The surface this nanobody covers on choline-binding protein A from Lachnospiraceae is a patch of strands and adjoining loops, offering aromatic side chains and exposed backbone. The structures, and every gain, loss or tie described here, are estimated by computation and have not been measured.

Target: MFAVVPAFASPEHAKTGNFSWVTTNNSWVAYNEQGGLATGWIKYHDNIYYLNKSGVMKTGWIKEDNNWYYLKEDSGELITNQWVDNYYLDATGKMAKIR

Starting nanobody: QVQLQESGGGLVQAGGSLRLSCAASGSVNRAGPMGWYRQAPGKQRELLASIVGESRTNYADSVKDRFTISRDNAKNTVYLQINSLKPEDTAVYYCNSIDASPGRRETHYWGQGTQVTVSS

Residues are numbered sequentially along each chain, without an antibody numbering scheme. All replacements are in the binder, and the parent sequence is the best design so far.

Q: Binder Asn29 hydrogen-bonds to the target's Phe19 backbone and touches its Ser20, while Val52 meets target Tyr31 and Ala100 meets target Trp28. What does N29F/V52Y/A100F do?

A: Predicted binding is greatly reduced, and no reliable binding arrangement emerges. Three new rings may crowd the interface, though none can be blamed individually.

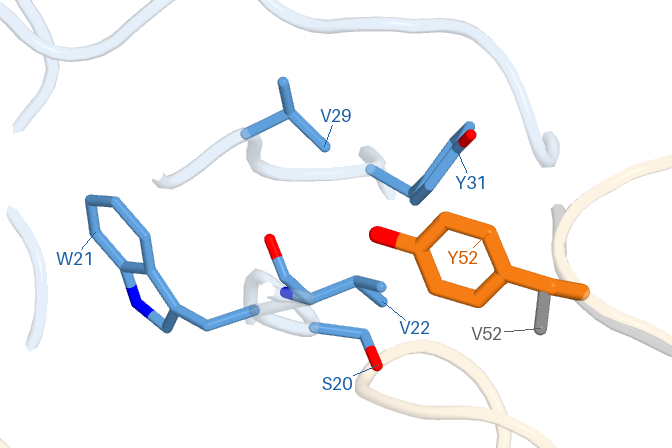
V52Y is overlaid on the parent pose near target Ser20, Val22 and Tyr31, with the old side chain gray, the new one orange and target residues blue. In every panel, a dashed line is a polar contact in that particular model; the description keeps to bonds found in a majority of the models.

Q: Binder Glu54 pairs backbones with target Gly35, Arg56 hydrogen-bonds to target Tyr31, and Ser101 lies against target Trp21. How does E54R/R56D/S101A fare?

A: It comes out ahead in the prediction and becomes the parent sequence. All those contacts persist, and Arg54 adds a hydrogen bond to the target's Gln34 backbone. That bond may help, as may a nonpolar alanine beside tryptophan, but their effects cannot be separated.

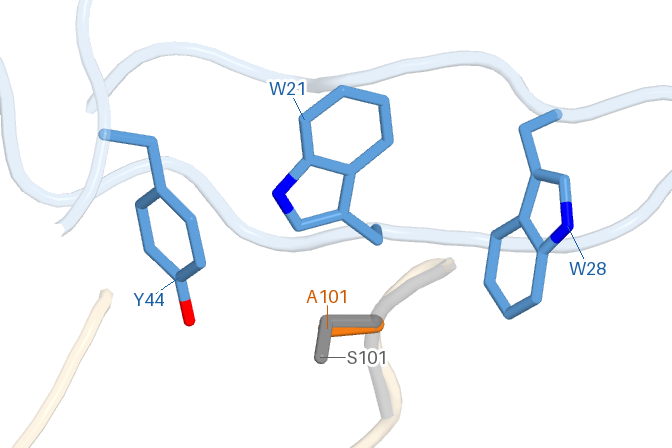
S101A is shown with target Trp21, Trp28 and Tyr44.

Q: Binder Gly32 grazes target Ser20, Arg54 bonds to the backbone of target Gln34 and Gly35, and Arg104 has no lasting partner. What follows from G32F/R54Y/R104P?

A: The modelled interaction gets much weaker. The mutant cannot be placed with confidence, so the cause is open: added bulk, the loss of Arg54 or a stiffened CDR3 could each contribute.

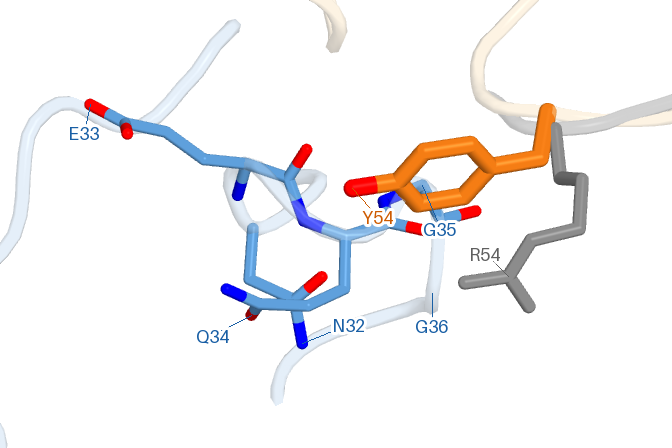
R54Y is overlaid on the parent pose beside target Asn32 through Gly36.

Q: Binder Ala31 only brushes target Ser20, Tyr31, Asn32 and Gly35, and Thr107 makes no consistent contact. What happens with A31V/T107I?

A: Predicted binding is improved, and both replacements are carried forward. Val31 rests against target Gly35, while Ile107 remains unengaged. Binder Asn29 trades packing for a hydrogen bond at target Ser20, and Asp56 now also leans on target Tyr31. Valine plausibly fills a small gap, although this mutant does not isolate it.

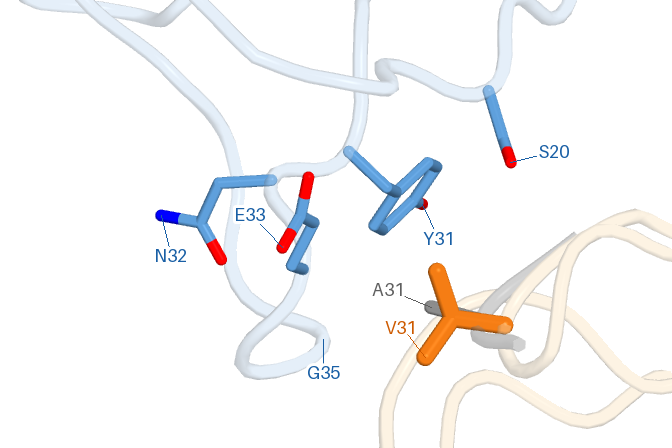
A31V is shown with target Ser20, Tyr31, Asn32, Glu33 and Gly35.

Q: Binder Val52 and Asp56 both touch target Tyr31, the aspartate also through a hydrogen bond. How does V52I/D56R compare?

A: It comes out behind in the prediction. Both new side chains touch target Tyr31, but that hydrogen bond is gone, as are those from binder Asn29 to target Asn18 and Ser20. New contacts, mainly with target Glu33, apparently do not compensate.

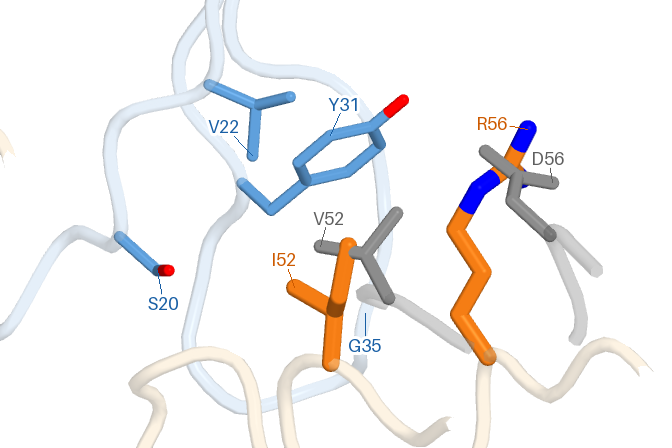
V52I/D56R is shown with target Ser20, Val22, Tyr31 and Gly35.

Q: Binder Met34, in CDR1, has no regular contact with the target. What does M34R do?

A: The modelled interaction gets stronger, and this mutant becomes the parent sequence. Arg34 finds no steady partner either, and binder Asn29 loses its hydrogen bond to target Ser20. The contacts do not explain the gain.

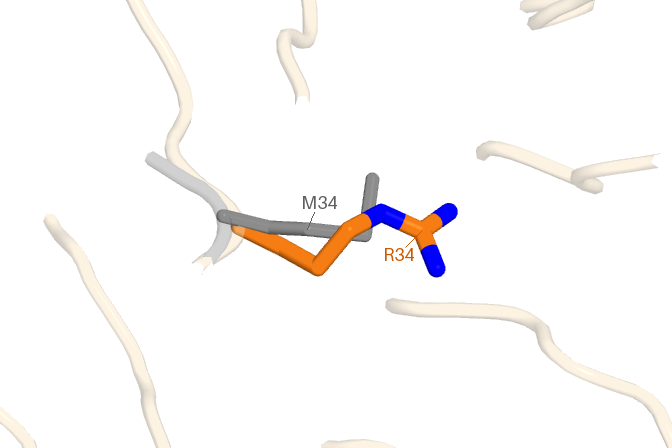
M34R is shown with no target residue near enough to draw.

Q: Binder Pro33 sits on target Val22, Ala101 on target Trp21, and Pro102 among target Trp21, Trp28, Met57 and Ser75. What comes of P33I/A101E/P102L?

A: Predicted binding is sharply reduced, with no trustworthy placement. Removing two prolines may loosen CDR1 and CDR3, and glutamate may be ill suited to an aromatic surface.

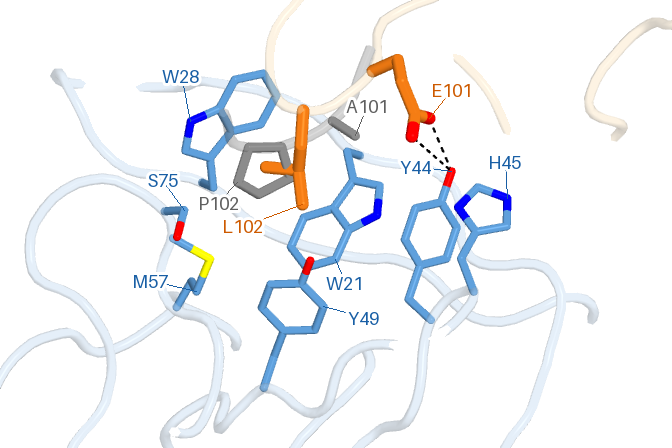
A101E/P102L is shown with target residues including Trp21, Trp28, Met57 and Ser75.

Q: In the parent sequence, binder Val52 now contacts both Val22 and Tyr31 of the target. What is the effect of V52W?

A: The mutant comes out far behind in the prediction. Trp52 keeps only target Tyr31, and binder Pro33 also loses target Val22, although Val31 gains target Glu33. The large ring probably props the surfaces apart.

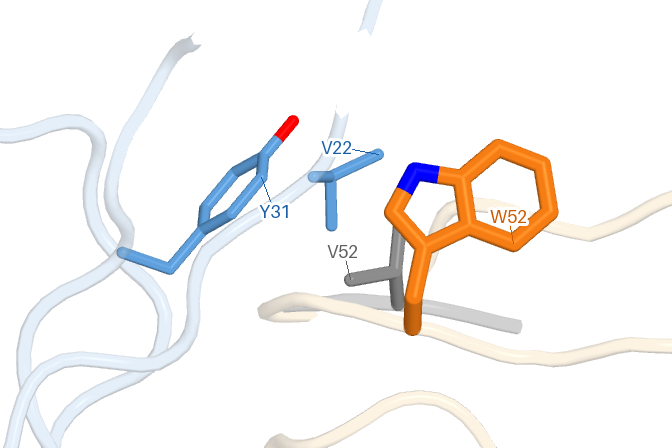
V52W is shown with target Val22 and Tyr31.

Q: What if V52N puts a polar side chain of similar size where valine meets target Val22 and Tyr31?

A: The modelled interaction gets much weaker. Asn52 holds no stable contact and the binder shifts, separating its Pro33 from target Val22 and its Val31 from target Gly35, while its Asn29 finds other partners. This suggests that nonpolar character matters here as well as size.

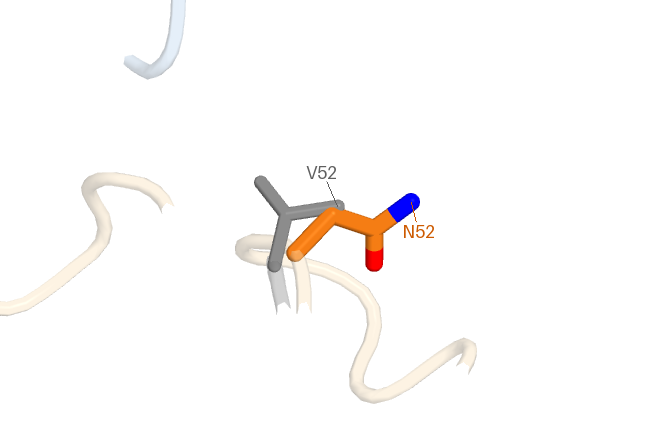
V52N is shown with the parent binder overlaid on the new pose and no target residue near enough to draw.

Q: Binder Val31 rests against target Gly35. How does V31W fare?

A: Predicted binding is reduced. Yet Trp31 spreads across target Glu33, Gln34 and Gly35, with hydrogen bonds to the target's Ser20 and Glu33 backbone. Binder Glu106 bonds to target Thr23, and Asn29 switches from target Asn18 to Ser20. These richer contacts do not account for the result, though accommodating the ring may carry a cost.

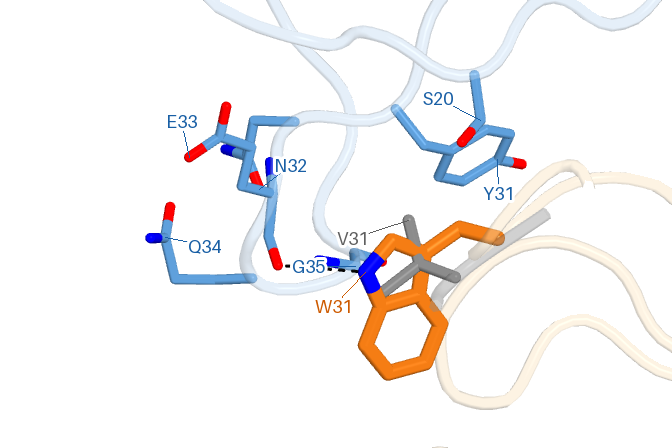
V31W is shown with target Ser20 and Tyr31 through Gly35.

Q: Binder Pro102 nestles among target Trp21, Trp28, Met57 and Ser75. What does P102S do?

A: It falls far behind in the prediction, and this replacement alone leaves the binder without a dependable pose. Proline's ring stacks well on tryptophan and restrains the backbone, and serine likely gives up both advantages.

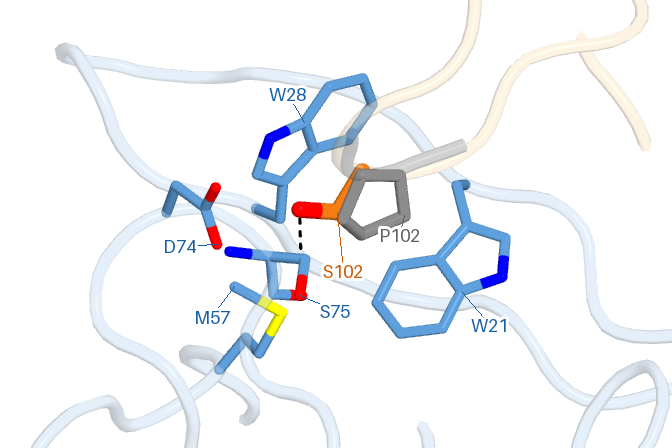
P102S is shown with target Trp21, Trp28, Met57, Asp74 and Ser75.

Q: Binder Val52 bridges target Val22 and Tyr31. What happens with V52F?

A: Predicted binding is greatly reduced. Phe52 keeps both partners, but binder Pro33 loses target Val22, Val31 leaves target Gly35, and Arg54 loses its backbone bond to that glycine. Despite new contacts from binder Asn29 and Arg30, the ring seems to fit only by displacing its neighbours.

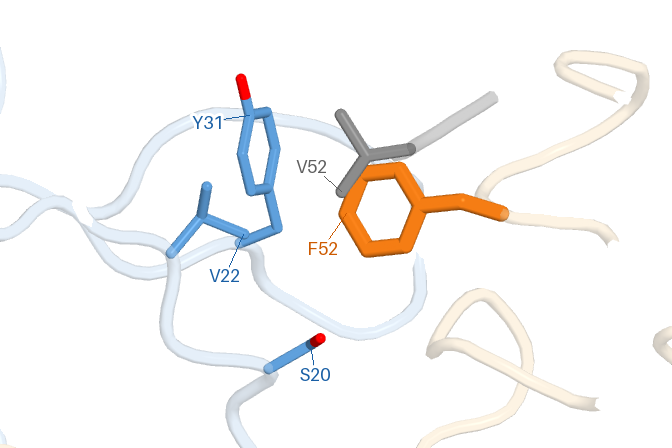
V52F is shown with target Ser20, Val22 and Tyr31.

Q: Binder Gly32 skims target Ser20, and Pro102 contacts target Trp21, Trp28, Met57 and Ser75. How does G32S/P102Y compare?

A: The modelled interaction gets far weaker, and no convincing complex forms. Losing the proline could suffice, as with P102S, but Ser32 may contribute.

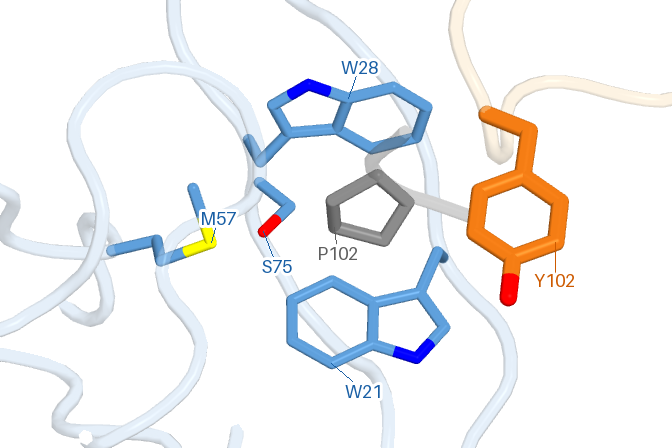
P102Y is overlaid on the parent pose among target Trp21, Trp28, Met57 and Ser75.

Q: Binder Val31, Pro33 and Ala101 touch target Gly35, Val22 and Trp21, respectively. What follows from V31S/P33L/A101S?

A: The mutant comes out behind in the prediction. Leu33 and Ser101 keep the same partners, while Ser31 hydrogen-bonds to the backbone of target Glu33 and Gly35. Those bonds may not repay the loss of valine's nonpolar surface or proline's rigidity.

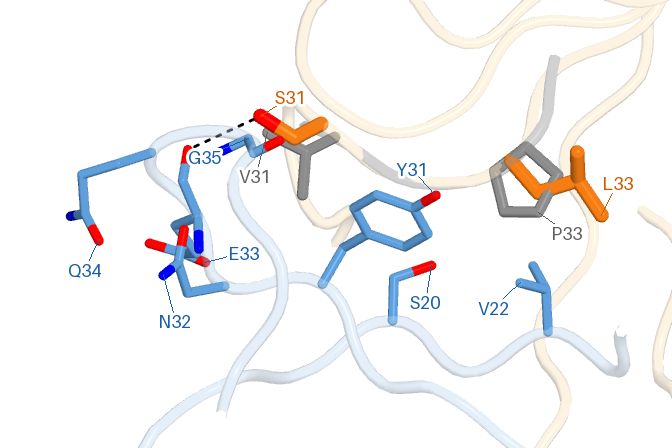
V31S/P33L is shown with target Ser20, Val22 and Tyr31 through Gly35.

Q: Binder Gly32 makes only glancing contact with target Ser20. What is the effect of G32R?

A: Predicted binding is much reduced. Arg32 touches target Glu33 and bonds to its backbone, but the binder moves, and its Asn29, Val31 and Pro33 lose target Asn18, Gly35 and Val22, respectively. Glycine's small size or backbone freedom probably lets CDR1 settle, consistent with the mutants containing G32F and G32S.

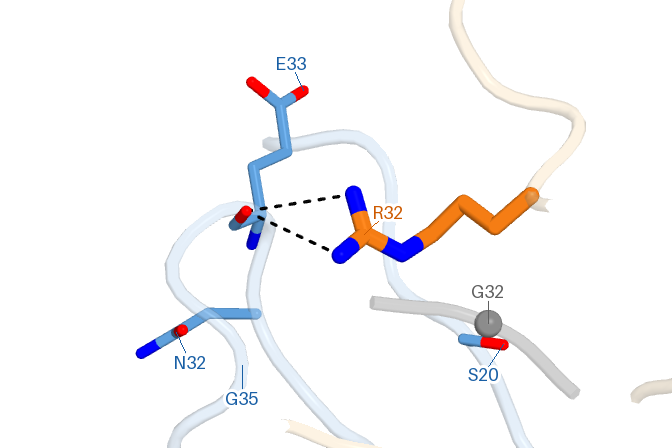
G32R is shown near target Ser20, Asn32, Glu33 and Gly35, with the parent binder overlaid on the new pose.

Q: Binder Val52 meets target Val22 and Tyr31, Ala100 meets target Trp28, and Arg104 just reaches target Tyr44. What does V52D/A100F/R104N do?

A: The modelled interaction gets much weaker, and the binder's position is uncertain. A charge at a nonpolar contact and a ring crowding target Trp28 are plausible causes, neither tested alone.

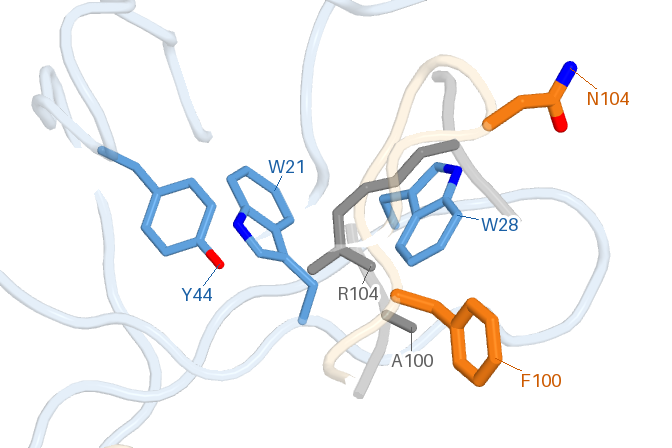
A100F/R104N is shown with target Trp21, Trp28 and Tyr44.

The best design overall carries A31V/M34R/E54R/R56D/S101A/T107I. It comes out far ahead of the start in the prediction, and its interface is modelled with moderate confidence.

Final nanobody: QVQLQESGGGLVQAGGSLRLSCAASGSVNRVGPRGWYRQAPGKQRELLASIVGRSDTNYADSVKDRFTISRDNAKNTVYLQINSLKPEDTAVYYCNSIDAAPGRREIHYWGQGTQVTVSS

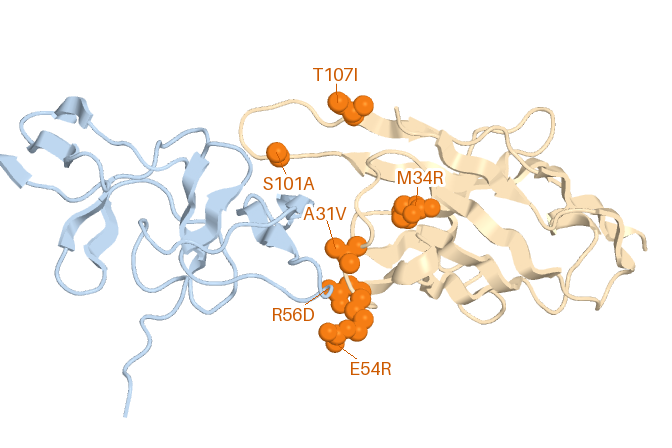
The whole final complex shows the target in pale blue, the binder in pale orange and the side chains changed from the start as orange spheres.

Against this target, the predictions favor compact, nonpolar side chains on the aromatic strands. The clearest cases are binder Pro102, against target Trp21, Trp28 and Met57, and binder Val52, against target Val22 and Tyr31. Binder Pro33, Ala100 and Ala101 extend that packing, though none is tested alone. Beside the target's Gly35 loop, the predictions favor a modest valine at binder position 31 and glycine at 32.

The favored polar contacts run from binder Asn29 to the target's Asn18 backbone, from Arg54 to its Gln34 and Gly35 backbone, and from Asp56 to its Tyr31. Binder Arg34 is also favored, for no evident reason. In the binder, the predictions argue against aromatic or polar residues at 52, bulk at 31 or 32, and giving up Pro102. Extra contacts do not by themselves improve predicted binding, especially when they dislodge existing ones.